Engineer: The site on this peptidylprolyl isomerase is an aromatic pocket rimmed by charged side chains and exposed backbone, so a binder has to bury greasy surface without stranding polar groups. Ours is an 85-residue helical minibinder.

The target sequence is MSEVIEGNVKIDRLSPGDGANFPKVGDLVTIHYTGTLENGQKFDSSLDRGSPFQCTIGVGHVIKGWDAAIPKLSVGEKARITIPGAYAYGERGFPGLIPPMATLIFDVELLKIN

The starting binder is SPKEIAEKLIESNIKMFILMLGGAENAKTGEIKIEQAIKQFKNQLDKKLPELSEEEKKKIENKLRKKLKKMKDEYIEELEKERAQ

Backbone model:
């Protein structure tokens, strides 16, 4: 069953985490992700770089859908996050890569907090 | 080859920066994100191309920085046009 949160962002939990350690606003998170468009086209993946991505969560350093969803995951959790365009790149999109109002789908694994 | 590895890392980090740029609200925030992306890129260079000199790594880093700055400037310009309507 999909869990729907702020901004109509959807979380489908694929593999449980520790159920205890959740990111708080301002935490540094370490994440592997693969991002696809609704048509299945991959636009980015940290796995292809062989290096996880790090960001400060909850403070507007990444798209709004990440800030909404990542704090809901516990360490070790794998989830699919479906982010409507309003919480991604909006009507502007990102020319050449992300269409206007595109819904983005991220398969993520929360590896580490701080 | 080292050149091919460097080019692939640059291309991948351009895509990563798009994720980071989606949260940028102004030119100052965008510059901070460039610095964060470059920091992660330097770590990748050190791991994947340890044989390169510091001068060679800095040249590759500056190539990415130039691309990220162009991306940030274009993104912020479009955002400001939307706000001005």

How do they meet?

Analyst: Every structure here is modelled, and every verdict on binding is computed rather than measured. The binder's first helix lays Met16, Ile18 and Leu19 across the pocket. Its second helix runs past target Gln54 and His61, and its third meets the target loop carrying Arg92 and Phe94.

Engineer: What do M20Y in the first helix and E82W in the third do together?

Analyst: Predicted affinity is about the same, so the starting design remains the current lead. Tyr20 keeps methionine's contact with target Phe53 and adds a hydrogen bond to the Gln54 backbone, while Trp82 gives up a salt bridge with target Arg92. A gain and a loss may cancel.

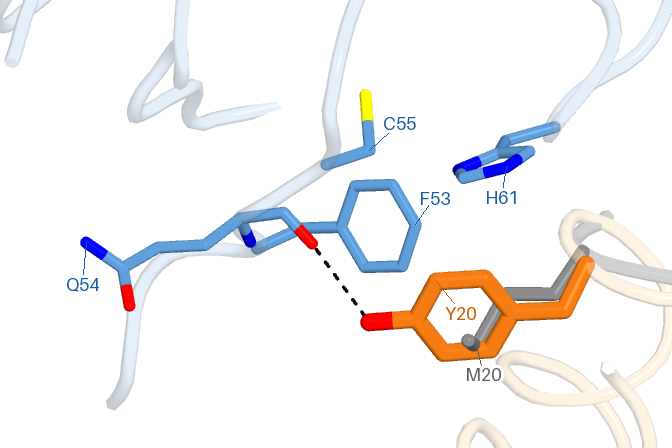
M20Y near target Phe53, Gln54 and His61, with the old side chain gray, the new one orange and target residues blue. Here and below, any dashes link polar atoms that lie close in one sampled model; the text counts only contacts that most of the models share.

Engineer: And M71I, in the third helix?

Analyst: It is predicted to bind better and becomes the current lead. Both side chains rest against target Phe94, so the contacts don't explain the gain. Isoleucine is branched and less flexible, and may fit that ring at a lower cost in lost motion.

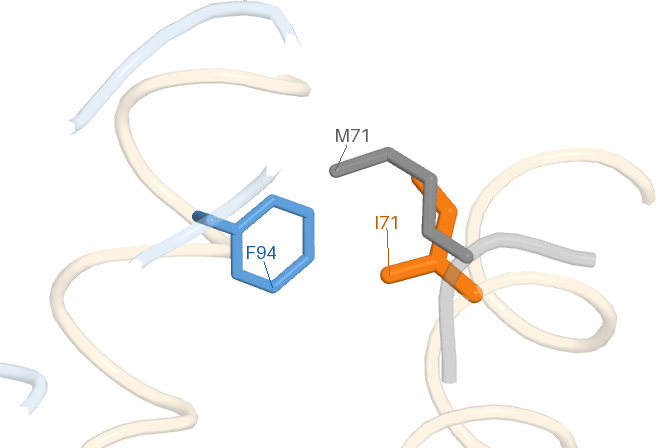
M71I beside target Phe94.

Engineer: What about M20W with Q40F, in the second helix?

Analyst: This mutant underperforms in silico. Trp20 still touches target Phe53, but Phe40 shifts to target Ser51 and cannot make glutamine's hydrogen bond to the Gln54 backbone. Either that loss or tryptophan's bulk could be responsible.

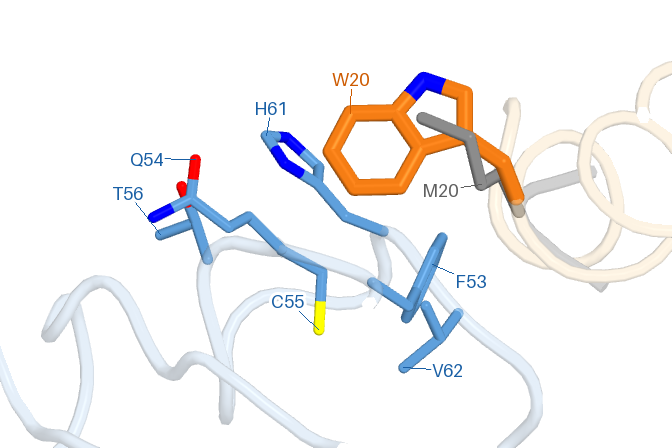
M20W with target Phe53, Gln54, His61 and Val62.

Engineer: How does N13D fare in the first helix?

Analyst: It is expected to hurt. Asn13 only grazes target Arg49, and Asp13 makes no lasting contact despite its complementary charge. Binder Gln44 also loses Arg49, and binder Gln40 its bond to Gln54, so the carboxylate may unsettle its neighbours.

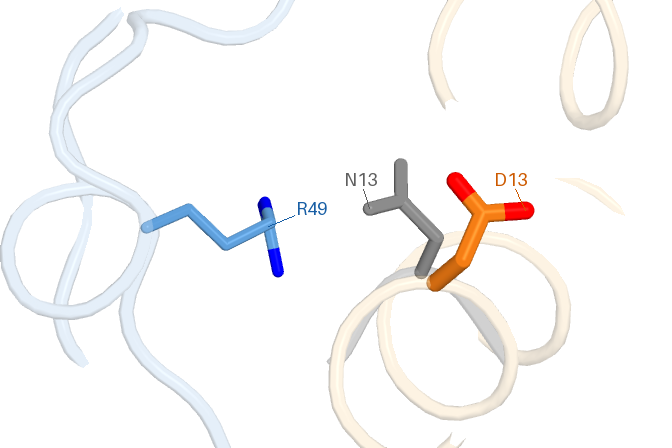
N13D near target Arg49.

Engineer: Suppose N13Q comes with I71M.

Analyst: Predicted affinity decreases sharply, and no reliable bound arrangement emerges from which to read contacts. Restoring Met71 undoes the earlier gain beside target Phe94. The size of the drop suggests that Gln13 adds a penalty, though it isn't tested alone against the current lead.

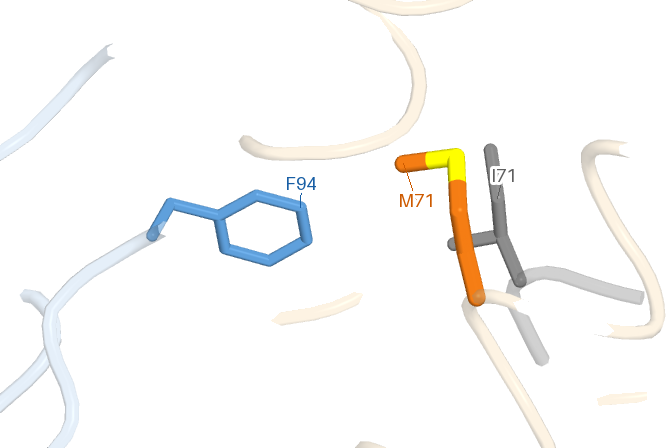
I71M beside target Phe94.

Engineer: What comes of L9D, early in the first helix, plus I71V?

Analyst: The pair is predicted to be very harmful. Asp9 loses leucine's faint touch on target Arg49, while Val71 still meets target Phe94 with one carbon fewer. Binder Ile18 also parts from target Leu97. The new charge or the smaller side chain might loosen the helices' seating.

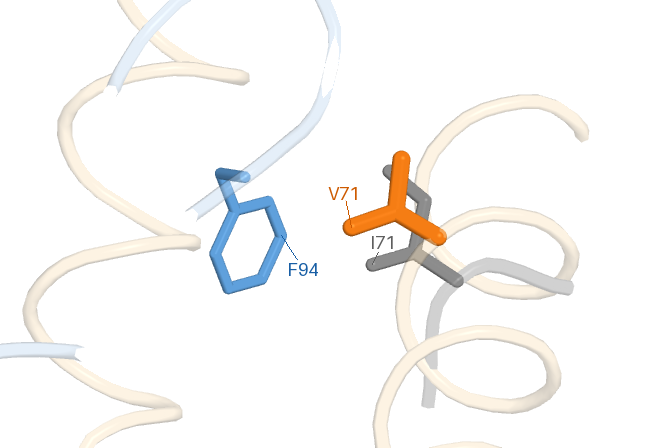
I71V next to target Phe94.

Engineer: And Y75R, in the third helix?

Analyst: It is predicted to be harmless, with no gain to carry forward. Like tyrosine, Arg75 lies against target Arg92 and Phe94. It adds a hydrogen bond to the target's Gly93 backbone, perhaps offset by placing a positive charge beside Arg92.

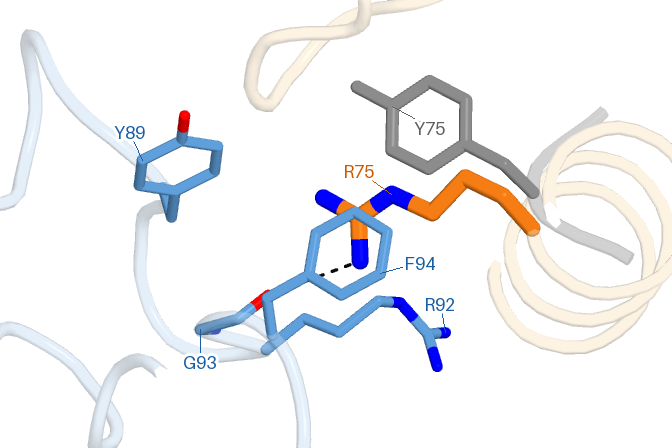
Y75R among target Tyr89, Arg92, Gly93 and Phe94.

Engineer: Back in the first helix, what about S12D and K15A?

Analyst: That mutant is predicted to bind far worse. Asp12 keeps the backbone hydrogen bond to target Arg49, but loses serine's additional bond and forms no salt bridge. Ala15 still touches target Asp44 but falls short of Leu97, which lysine reaches. Both losses may matter.

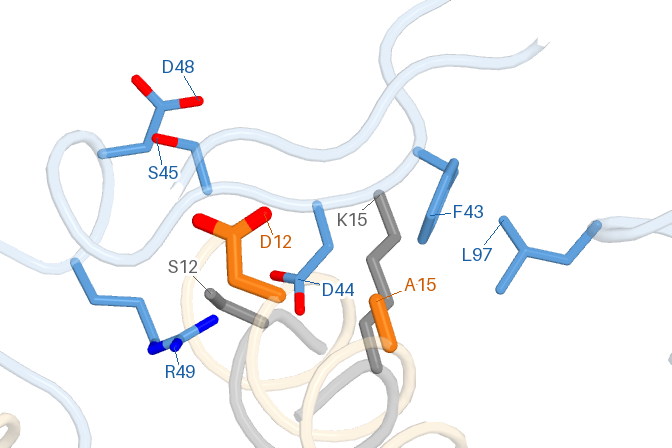
S12D and K15A with target Asp44, Arg49 and Leu97.

Engineer: How does L21W do, at the end of that helix?

Analyst: Predicted affinity decreases. Tryptophan leans on target Phe94 just as leucine does, and binder Leu19 even gains target Phe106, so the contacts offer no clear cause. The larger ring may be awkward to accommodate.

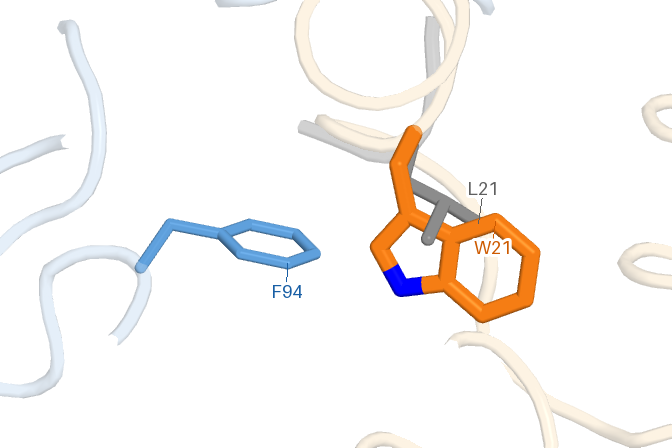
L21W beside target Phe94.

Engineer: What if I18L is combined with Q40W?

Analyst: Together they are expected to hurt badly. Leu18 retains target Tyr89 and Phe94 but misses Leu97. Trp40 trades the hydrogen bond to target Gln54 for contact with Ser51 and Pro52. Both mutants with an aromatic residue at binder position 40 lose that bond, hinting that it matters, though each carries another substitution.

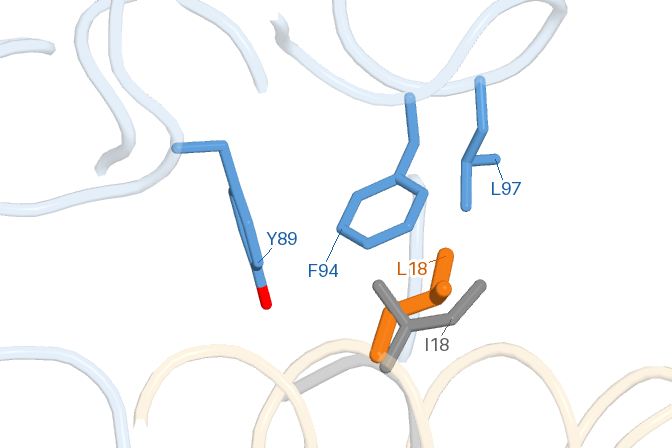
I18L with target Tyr89, Phe94 and Leu97.

Engineer: And N13Y with Q44N, in the second helix?

Analyst: Predicted affinity increases greatly, and both join Ile71 in the current lead. Tyr13 lies against target Arg49, which asparagine only brushes. Asn44 replaces glutamine's simple contact with a hydrogen bond to that arginine's backbone, and binder Lys48 gains one too. An aromatic ring suits arginine's flat, charged end, so the pair plausibly holds both side chain and backbone, but neither substitution can take sole credit.

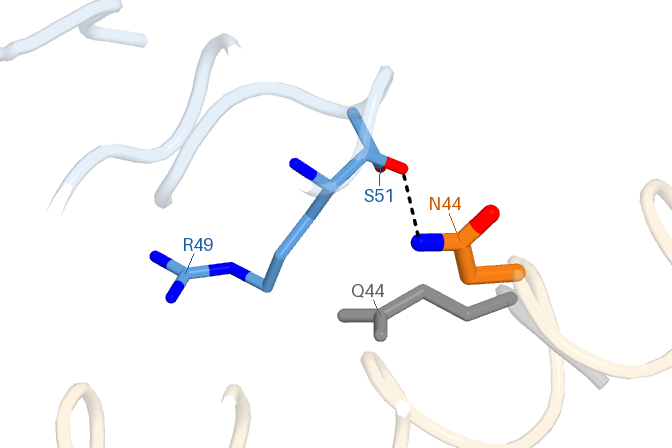
Q44N near target Arg49 and Ser51.

Engineer: What does M16D do in the first helix?

Analyst: It underperforms severely in silico, leaving no trustworthy model of the complex. Met16 nestles against target Arg49 and Phe53. Aspartate probably removes that nonpolar cover and puts a charge where shedding water is costly.

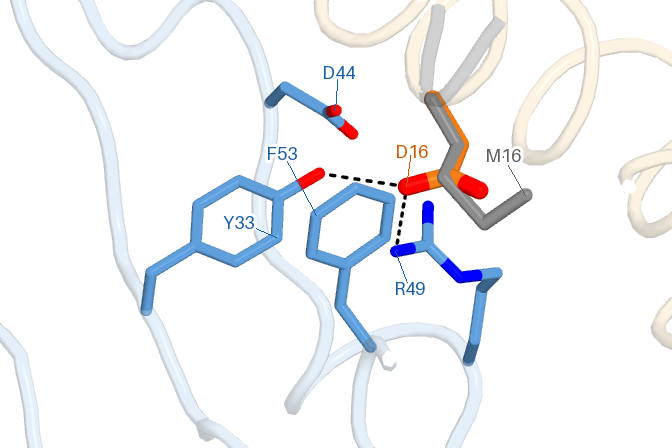
M16D with target Tyr33, Asp44, Arg49 and Phe53.

Engineer: How about K33V, in the second helix?

Analyst: This mutant is predicted to bind far better and takes over as the current lead. Lysine and valine both touch target His61, so the contacts alone don't account for it. A compact nonpolar side chain may sit against the ring more cheaply than a long, charged one.

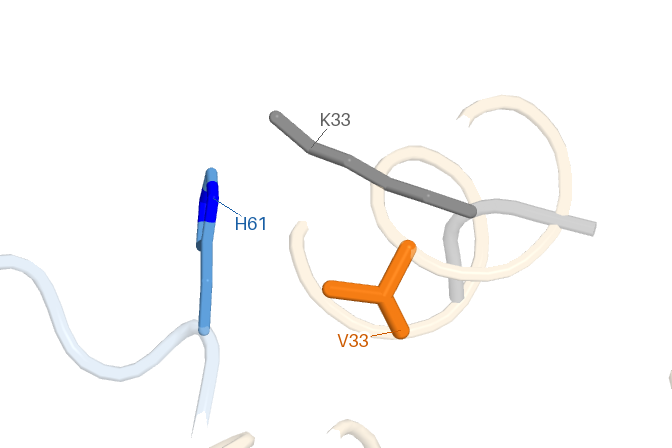
K33V beside target His61.

Engineer: And A27E with Q36E, in the same helix?

Analyst: They are expected to make little difference, and neither is kept. Binder position 27 has no persistent target contact either way, and Glu36 loses only glutamine's glancing approach to target Thr56 and His61. Both charges probably stay in water.

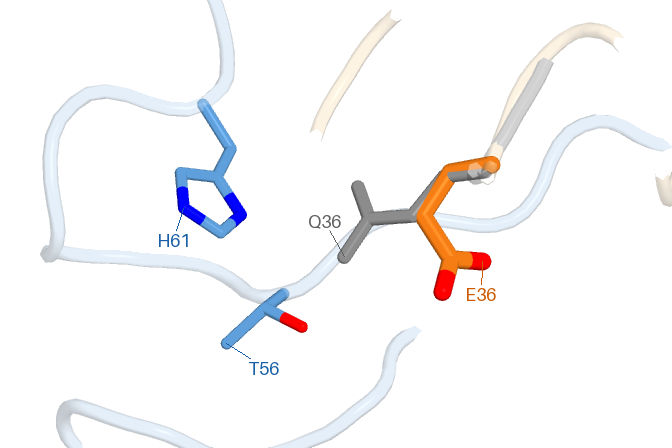
Q36E near target Thr56 and His61.

Engineer: What happens with L19A, in the first helix?

Analyst: It is predicted to be highly harmful. Leu19 fills the target pocket formed by Tyr33, Phe53, Ile63, Trp66 and Phe106. Alanine loses all of those and keeps just the backbone hydrogen bond to target Tyr89. Binder Lys15 and Ile18 shed contacts too, suggesting that leucine anchors this stretch of helix.

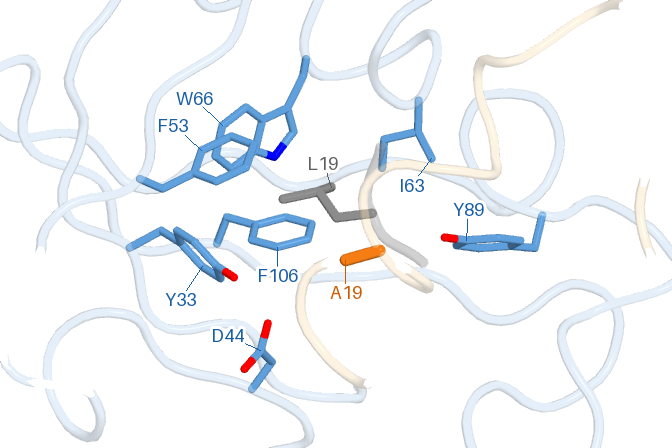
L19A among target Tyr33, Phe53, Ile63, Trp66, Tyr89 and Phe106.

Engineer: What about M16F together with V33A?

Analyst: Predicted affinity decreases steeply. Phe16 keeps methionine's target partners, Arg49 and Phe53, but Ala33 no longer holds target His61, and binder Leu19 loses target Phe106. Alanine may be too short, or the rigid ring may lift the helix; this pair can't distinguish the two.

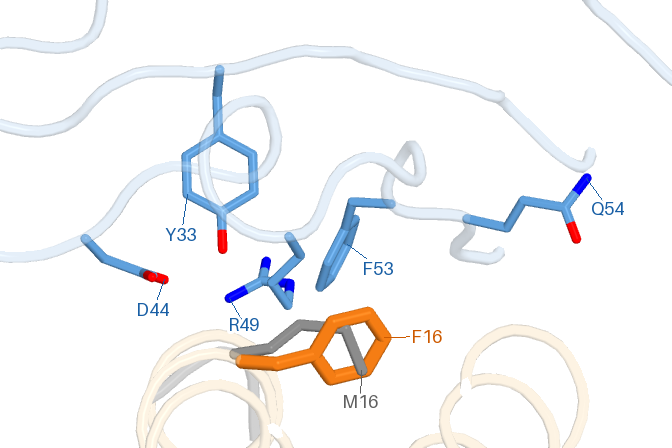
M16F with target Tyr33, Asp44, Arg49 and Phe53.

Engineer: And Y75W, in the third helix?

Analyst: It performs about equally in silico, so Tyr75 stays. Tryptophan preserves the backbone hydrogen bond to target Arg92 and the contacts with Arg92 and Phe94. Taken with the arginine mutant, this suggests that several large side chains can serve here.

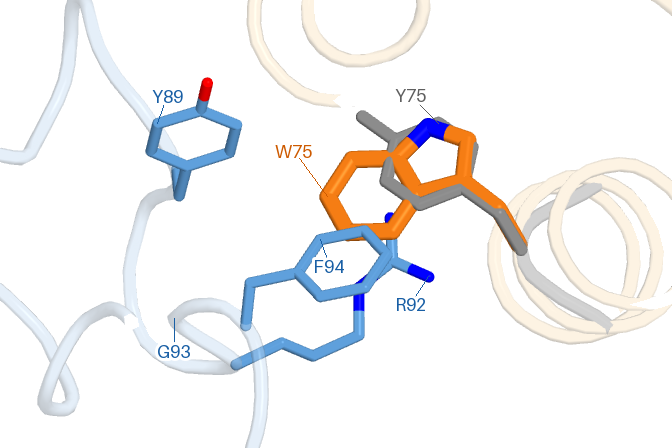
Y75W among target Tyr89, Arg92, Gly93 and Phe94.

Engineer: Which design comes out best overall?

Analyst: The one carrying N13Y, K33V, Q44N and M71I. It is predicted to bind far better than the start, with a confidently modelled interface.

Its sequence is SPKEIAEKLIESYIKMFILMLGGAENAKTGEIVIEQAIKQFKNNLDKKLPELSEEEKKKIENKLRKKLKKIKDEYIEELEKERAQ

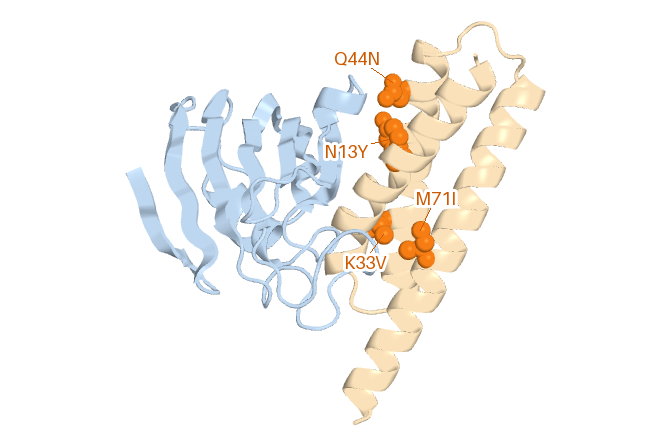
The final complex, with the target pale blue, the binder pale orange and side chains that differ from the start as orange spheres.

Engineer: So what does this target want from a binder?

Analyst: The predictions favor a nonpolar core on the binder's first helix, with Leu19 filling the aromatic pocket and Met16 covering target Phe53 and Arg49. Binder Ile18 spans target Tyr89, Phe94 and Leu97, though it is never changed alone. At the edges they favor compact, branched side chains: Val33 against target His61 and Ile71 against target Phe94.

Around target Arg49, the preferred combination is aromatic Tyr13 on the side chain and polar Asn44 on the backbone. The binder's Ser12 and Gln40 hydrogen bonds and the reach of Lys15 look worth keeping, on the weaker evidence of paired substitutions. Binder positions 27, 36 and 75 appear more tolerant.

The predictions argue against shrinking Leu19, enlarging Leu21 to tryptophan, or adding aspartate just because target Arg49 is close. Every mutant with aspartate at binder position 9, 12, 13 or 16 is predicted to bind worse, and at 13 and 16 that substitution alone is enough.